Scientist: The starting design is a nanobody against a BetI-type transcriptional repressor C-terminal domain-containing protein from Actinomycetes.

Target: MAAILDVLDALSRDAADPSASGMLVELLRRVGDDEELVAVVERTTSVLRKGLAELISRGITGGSIDPDLDATEAATWLLAVVDATYLNARPGHSPHIELHRTVLGYLSPPRAPREEDHG

Nanobody: QVQLQESGGGLVQAGDSLRLSCAASGRTDIINIMGWFRQAPGKEREFVAGIIWINGRTHYADFVKGRFTISRDNVKNTVYLQMNSLKPEDTAVYYCAAGVFFFLLGSEDNYAYWGQGTQVTVSS

Folding the sequences together gives this model.
């Protein structure tokens, strides 16, 4: 869990920068029609997703993360949450607390069932 | 394609300064970050300094402690690493790198393009 939060903090570090949302929007605008940019974006994103999914898989095995999650899908979702911190940036406001609360709520195992569910 | 060419390495004595340069060419319009990494013999490559291309925001590794300064010249598509108060432990091959995302300046996985490296040797 701590390693996952460290990665997400590093990814979101610049979200409070007034230029950050504009730079992200410009990158997304160009991805649709620039083949070299698309390839680099896809390669970089794939590396980030795989690293995050590996950490999530270890958390599932270790019991700190909800075993019903698919590690790759969860990594994909968490990267989308990071994007949202940039797109909804408020000047001078770090998304750190909100990001951690969202991520911990999402990744944590659900409360133990009081009865067999789906039964 | 983006090509990166480092220059300015060499042999110096402890306490000396050096300035490294890295010129970018090719598809420089897609570069949003540039940075410097270094690899000492027998060690893993490590982040030194990075800069966001458009706004000049910088990040430094903790070991830099104000001794090194990264800067840019957007007209020449060149970044510089001014290294002051050099120590023998700064001896390494220094690599210039460039990436397309404007975050994660300290993660080498975010850098898609790399130079050949330039040797810096600091004698005691």
């Amino acid at each position: 869990m701590a390693a996952i939060l460290d990665v997400l903090d590093a990814l979101s570090r610049d979200a409070a920068d007034p230029s950050a949302s504009g730079m992200l929007v410009e990158l997304l605008r160009r991805v649709g029609d620039d083949e070299e940019l698309v390839a680099v974006v896809e390669r970089t994103t794939s590396v980030l997703r795989k690293g995050l999914a590996e950490l999530i898989s270890r958390g599932i095995t270790g019991g700190s993360i909800d075993p019903d999650l698919d590690a790759t899908e969860a990594a994909t979702w968490l990267l989308a949450v990071v994007d949202a911190t940039y797109l909804n940036a408020r000047p001078g406001h770090s998304p750190h607390i909100e990001l951690h609360r969202t991520v911990l709520g999402y990744l944590s195992p659900p409360r133990a069932p009081r009865e067999e569910d789906h039964g | 394609q983006v090509q990166l060419q480092e220059s300015g390495g060499g042999l110096v004595q402890a306490g000396d300064s050096l300035r490294l340069s890295c010129a970018a060419s090719g598809r420089t319009d897609i570069i949003n970050i540039m940075g410097w990494f270094r690899q000492a013999p027998g060690k893993e490559r490590e982040f030194v300094a990075g800069i966001i291309w458009i706004n000049g925001r910088t990040h430094y590794a903790d070991f830099v402690k104000g001794r090194f300064t990264i800067s840019r010249d957007n007209v020449k598509n060149t970044v510089y690493l001014q290294m002051n108060s050099l120590k023998p432990e700064d001896t390494a091959v220094y690599y210039c790198a460039a990436g397309v995302f404007f975050f994660l300046l300290g993660s080498e996985d975010n850098y898609a393009y790399w130079g050949q490296g330039t040797q810096v040797t600091v004698s005691s």

Numbering runs sequentially along each chain, with no antibody scheme. How does it sit?

Colleague: All the structures and binding effects here are computed predictions, not laboratory measurements. The nanobody lies across a mostly helical surface. Its CDR3 presents V100, F101, F102, F103 and L104 to a largely hydrophobic patch that includes target L11, M23, L27, V40, L48 and Y86. In CDR1, R27 forms salt bridges with target D34 and E36, and D29 with target R30. In CDR2, R57 pairs with target D14 and D17. This design is our first reference.

Scientist: Say whether R27→Y, I52→T, R57→H and F102→I together raise binding.

Colleague: They don't; predicted binding falls sharply, and the mutant can't be placed reliably. Losing the arginine salt bridges in CDR1 and CDR2 is a plausible cause, but I52 and F102 also lay against target M23, so no single substitution can be blamed.

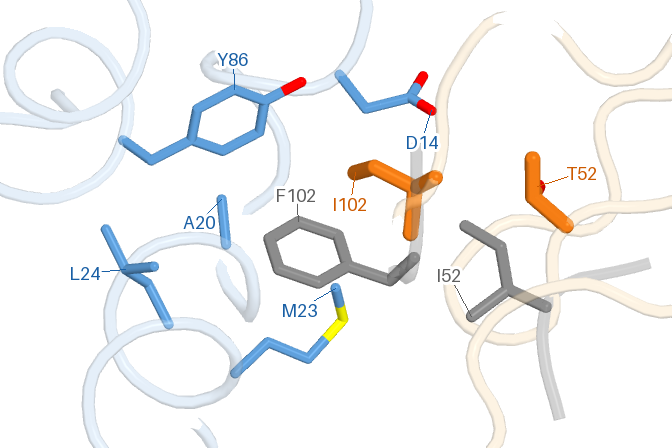
F102→I and I52→T near target M23, L24 and Y86, with old side chains gray, new ones orange and target residues blue. Here and below, any dashes link polar atoms that lie close in one sampled model; the description keeps to bonds found in a majority of the models.

Scientist: Tighter or looser binding after I54→M, F101→R, L104→G and N110→S?

Colleague: Tighter, by prediction. F101 rested against target L27, V41 and T44; arginine instead forms a salt bridge with target D83 and a hydrogen bond to target T45. Glycine gives up most of leucine's contact with target A10, L11 and L48. M54 still meets target M23, and S110 is marginal. The new charge pair may help, though nothing isolates it. This mutant becomes the reference.

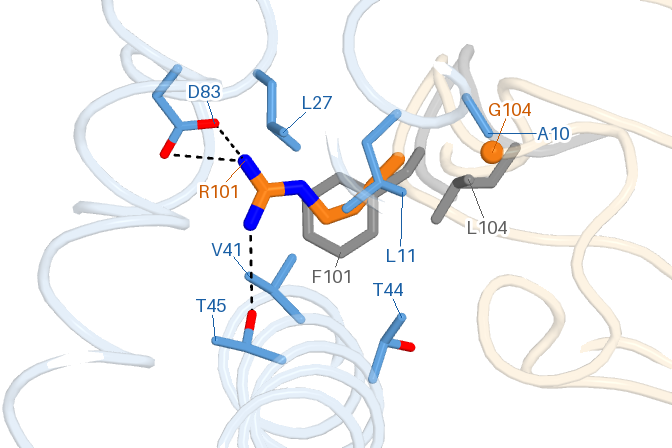
F101→R and L104→G with target A10, L11, L27, T45 and D83.

Scientist: Is this binder improved by F103→M?

Colleague: It appears so in the prediction. Methionine keeps the ring's contacts with target L11 and Y86, while R101 gains target L27 but loses its hydrogen bond, and F102 trades target L24 for D14 and D17. Perhaps the flexible side chain lets its neighbors settle. M103 joins the reference.

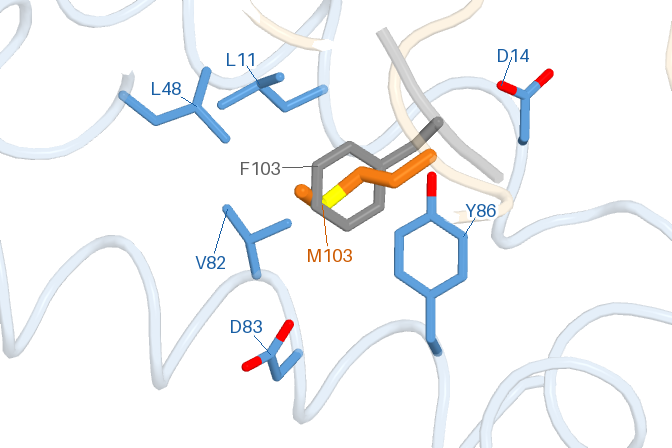
F103→M among target L11, V82 and Y86.

Scientist: Should I expect H59→E with S110→W to boost binding?

Colleague: No, expect a decline. In CDR2, glutamate turns histidine's hydrogen bond with target R13 into a salt bridge, though R57 loses target D17. Tryptophan presses on target L48, which serine only grazed. Its bulk may be awkward there, but this mutant can't separate the two effects.

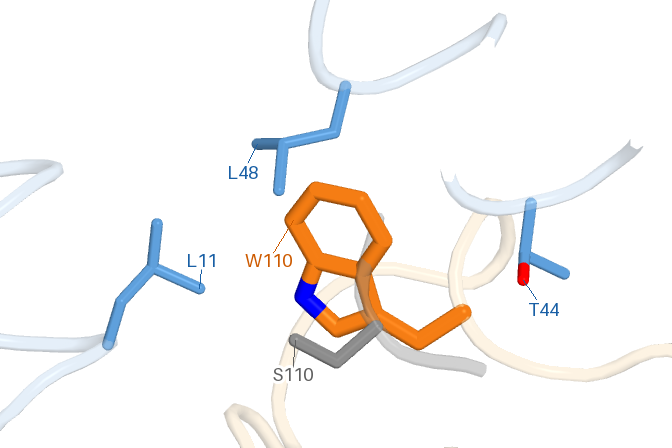
S110→W beside target L11, T44 and L48.

Scientist: Say whether R101→F with G104→L raises binding.

Colleague: It doesn't; predicted binding drops steeply. Both original residues return, touching target L27, T44 and L48 from position 101 and target A10 and L11 from 104. Gone are the salt bridge to target D83 and glycine's backbone hydrogen bond to target D14. The added hydrophobic contact apparently can't compensate.

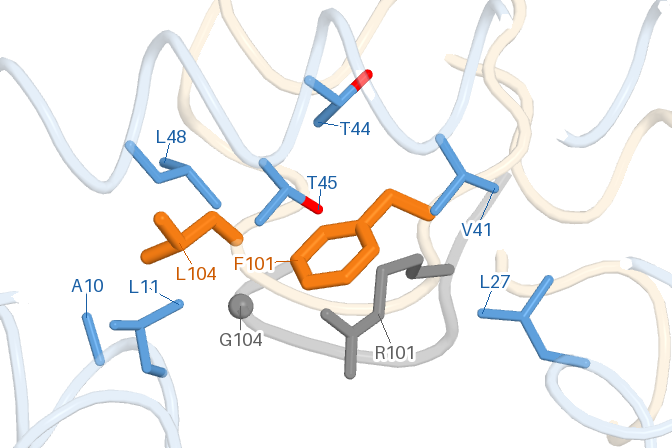
R101→F and G104→L with target A10, L11, L27, T44 and L48.

Scientist: Tighter or looser after R101→N and Y113→K?

Colleague: Much looser, as modelled. Asparagine still touches target L27, but it is short and neutral, and the bridge to target D83 disappears. At the end of CDR3, tyrosine covered target V40, whereas lysine finds no lasting partner. Either loss could matter.

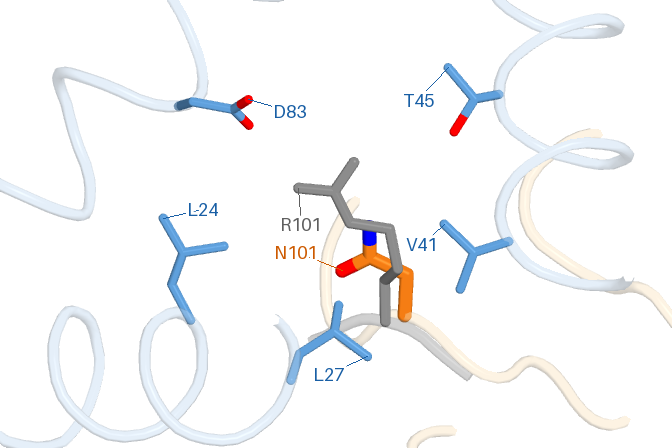
R101→N near target L27 and D83.

Scientist: Is the binder improved by H59→E with S107→T?

Colleague: The prediction says so. E59 again bridges to target R13, and R57 shifts from target D17 to D14. In CDR3, threonine's extra methyl group suits target L11, firming up serine's faint contact. Since E59 appears in both mutants, tryptophan looks the likelier cause of the earlier decline. E59 and T107 enter the reference.

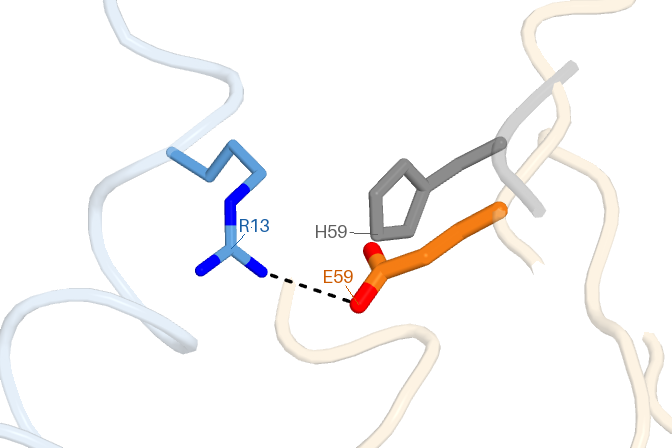
H59→E facing target R13.

Scientist: Should I expect a boost from I52→N and Y113→D?

Colleague: No, expect weaker binding. I52 leaned on target D14, while asparagine only brushes it and target M23. Aspartate gives up tyrosine's cover of target V40 for a glancing contact with target R43. These small polar replacements probably bury too little surface.

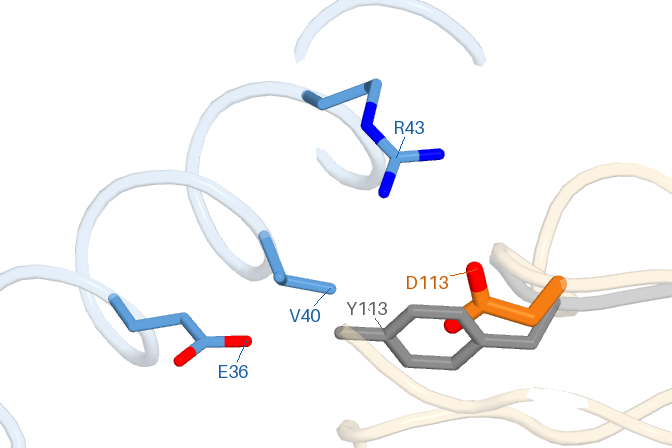
Y113→D near target E36, V40 and R43.

Scientist: Say whether F102→Y with G104→L raises binding.

Colleague: It doesn't; computed binding is far lower. F102 spanned target D14, D17, A20, M23 and Y86. Of those, tyrosine keeps only Y86, and it hydrogen-bonds to target D83, the partner of R101. Leucine fills in against target A10 and L11, while M103 loses target Y86. The extra bulk may unsettle the loop.

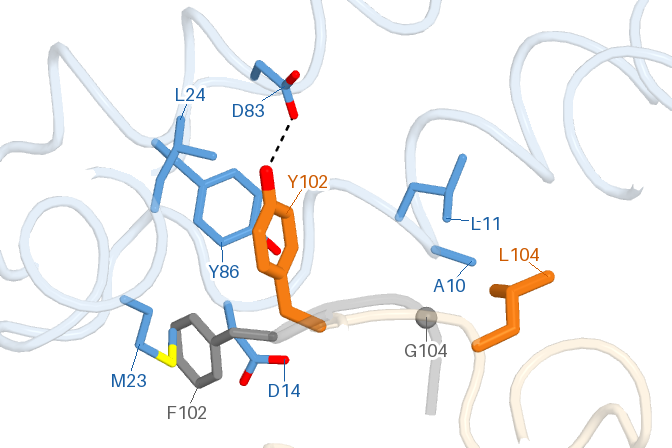
F102→Y and G104→L with target A10, L11, D83 and Y86.

Scientist: Tighter or looser with N32→D and N55→G?

Colleague: Neither, really, in the prediction. Aspartate in CDR1 sits closer against target M23 than asparagine did. Glycine forfeits N55's hydrogen bond to target D17, but R57 regains its bridge there. The changes may cancel, and the reference stays.

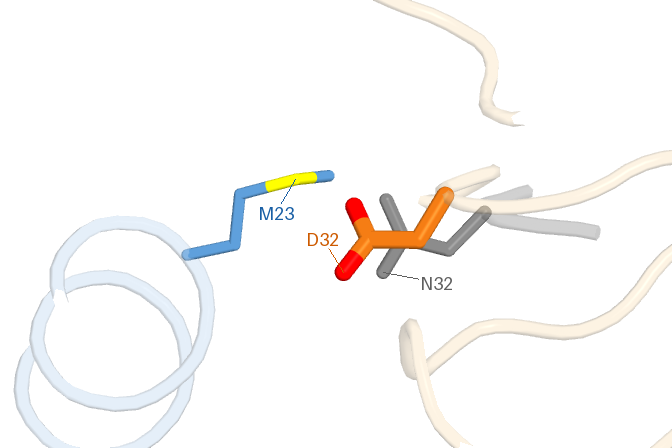
N32→D beside target M23.

Scientist: Is this binder improved by V100→P and F102→G?

Colleague: It appears so, as computed. Proline keeps valine's contact with target V40 and V41 and swaps target L37 for T44. Glycine surrenders the ring's broad footprint, merely skimming target D14, M23 and Y86, and M103 loses target L11. Those contacts don't explain the gain; a rigid proline with a flexible glycine might give CDR3 a better shape. Both go into the reference.

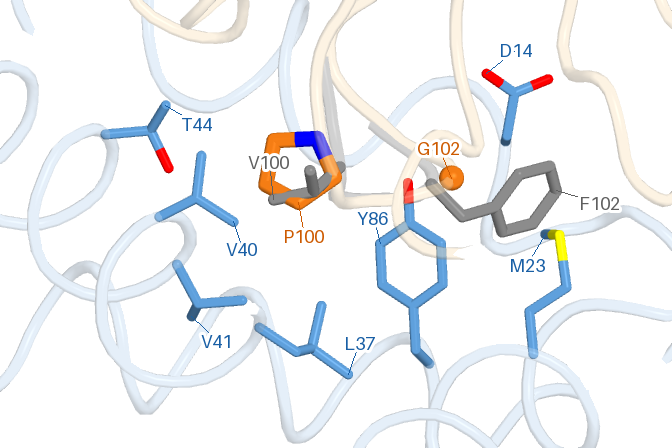
V100→P and F102→G with target M23, V40, V41, T44 and Y86.

Scientist: Should I expect R101→V with S110→V to boost binding?

Colleague: No, a decline is likely. V101 retains target L27 but loses target V41 and the bridge to D83. V110 reaches target L48, as tryptophan did, while T107 loses target L11. This fits a preference for arginine at 101, though crowding at 110 could contribute.

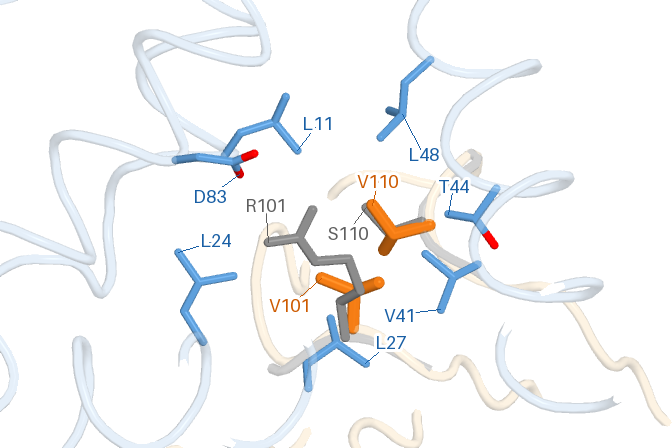
R101→V and S110→V with target L27, V41, L48 and D83.

Scientist: Say whether G104→L with D109→E raises binding.

Colleague: It doesn't; the prediction is much weaker. Leucine meets target A10, L11 and L48, where glycine had little contact. D109 lay against target V47 and L48, and the longer glutamate keeps only V47. Every mutant restoring L104 has fared badly, which suggests the loop prefers glycine, though leucine never returns alone.

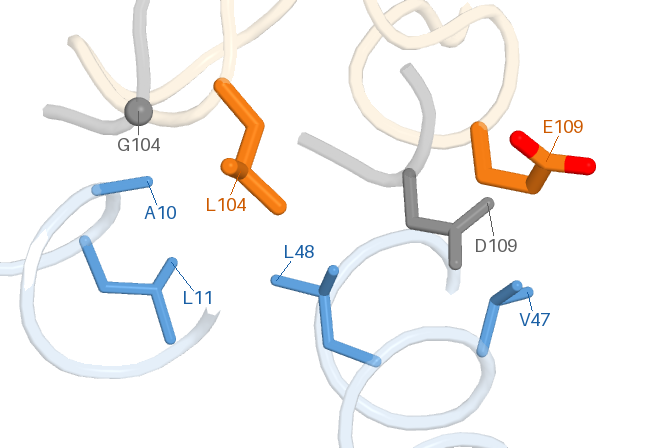
G104→L and D109→E with target A10, L11, V47 and L48.

Scientist: Tighter or looser after N55→S and G104→W?

Colleague: Far looser, by prediction, and the nanobody shifts position. Serine replaces N55's hydrogen bonds to target D17 and S19 with a backbone bond to target D14. Tryptophan lands on target V7, L48 and G51, while Q1 and R27 lose target E36. I infer that so large a ring doesn't fit glycine's old place.

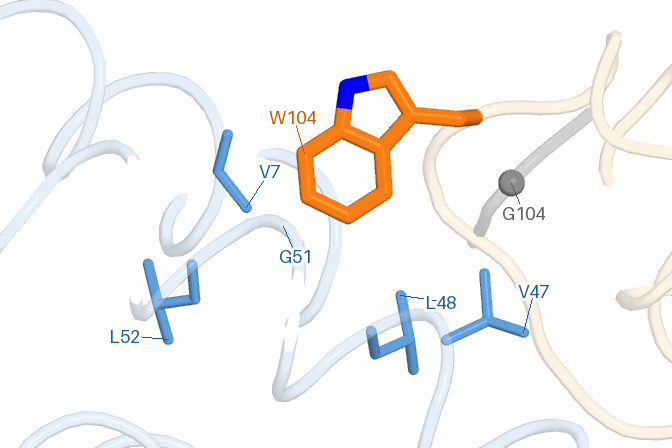
G104→W near target V7, L48 and G51, with the reference laid onto the mutant's pose.

Scientist: Is the binder improved by R57→S, P100→L, G102→I and Y111→S?

Colleague: It appears not; predicted binding worsens greatly, with no dependable placement. Serine can't supply R57's salt bridges to target D14 and D17, and leucine and isoleucine enlarge two compact CDR3 positions. Y111 only grazed target T44. The cause remains unresolved.

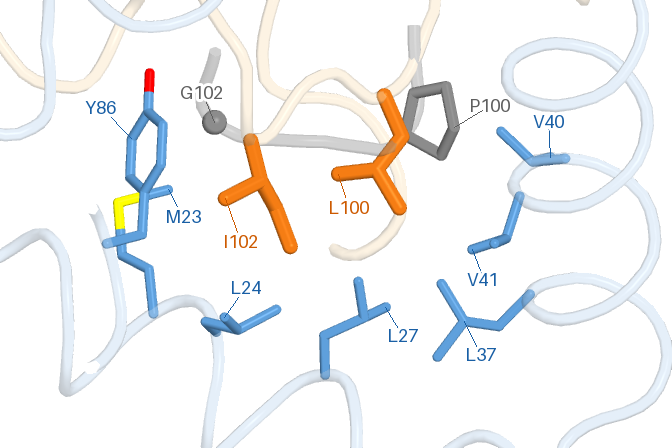
P100→L and G102→I near target M23, V40, V41 and Y86.

Scientist: Should I expect a boost from D29→S, E59→M, G102→A and Y111→N?

Colleague: No, expect a steep decline, and again the complex is too uncertain to read. The acids that paired with target R30 and R13 are gone, which could loosen both CDR1 and CDR2. The new methyl at 102 or the lost ring at 111 might also count.

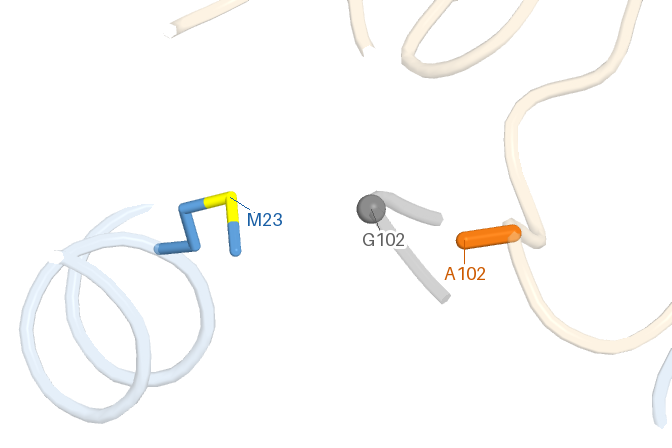
G102→A near target M23, with the mutant laid onto the reference's pose.

Scientist: Say whether P100→Y alone raises binding.

Colleague: It doesn't; modelled binding falls heavily. Tyrosine keeps target V41 but trades target V40 and T44 for L27 and L37, and R101 loses target V41. Here the substitution is isolated. Since valine and proline both serve, the spot probably needs something compact.

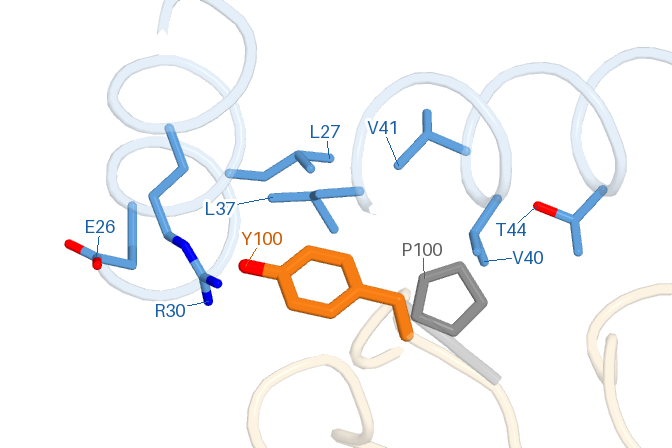
P100→Y among target L27, L37, V40, V41 and T44.

Scientist: Tighter or looser with E59→H, R101→G, G102→L and M103→F?

Colleague: Predicted to be much looser. Histidine returns to a hydrogen bond with target R13, and G101 abandons target D83. L102 gains target M23, L24 and L27, while F103 adds target L11 and V82 to Y86. Again, hydrophobic contact doesn't seem to make up for lost salt bridges.

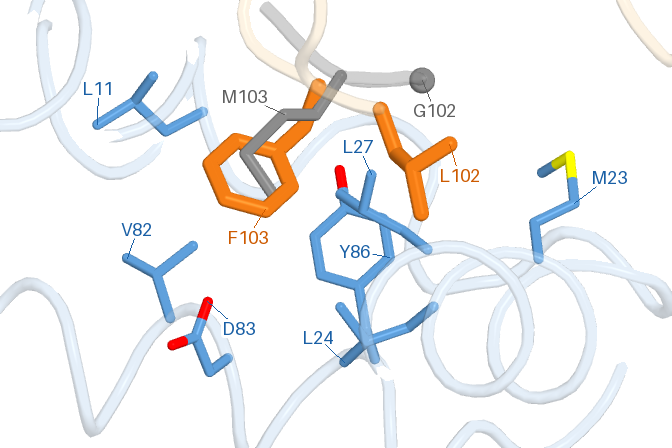
M103→F and G102→L with target L11, M23, L24, L27, V82 and Y86.

Scientist: Which design comes out best?

Colleague: The reference that gained P100 and G102. It carries I54→M, H59→E, V100→P, F101→R, F102→G, F103→M, L104→G, S107→T and N110→S. It is predicted to bind far better than the start, with a confidently modelled interface.

Final sequence: QVQLQESGGGLVQAGDSLRLSCAASGRTDIINIMGWFRQAPGKEREFVAGIIWMNGRTEYADFVKGRFTISRDNVKNTVYLQMNSLKPEDTAVYYCAAGPRGMGLGTEDSYAYWGQGTQVTVSS

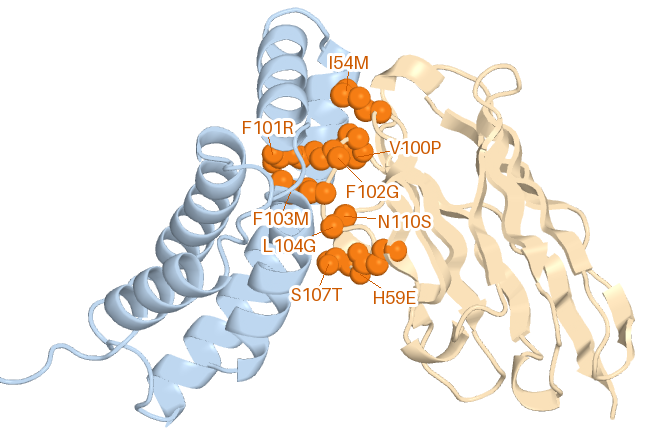
The whole final complex, with the target pale blue, the nanobody pale orange and side chains that differ from the start as orange spheres.

Scientist: So what does this target want from a binder?

Colleague: The predictions favor a slim CDR3 with a well-placed positive charge. That means compact proline at 100 against target V40, V41 and T44, arginine at 101 reaching target D83, and methionine at 103 against target Y86, with glycines at 102 and 104. Further along, they favor T107 on target L11, D109 on target V47 and L48, a small residue at 110, and tyrosine at 113 over target V40.

Around that loop, the favored design matches charges: R27 with target D34 and E36, D29 with target R30, R57 with target D14 and D17, and E59 with target R13.

The predictions argue against removing those charges or R101, and against bulk at 100, 104 or 110, however inviting the hydrophobic patch looks. Only methionine over phenylalanine at 103 and proline over tyrosine at 100 rest on single substitutions; the other preferences are inferred from combinations.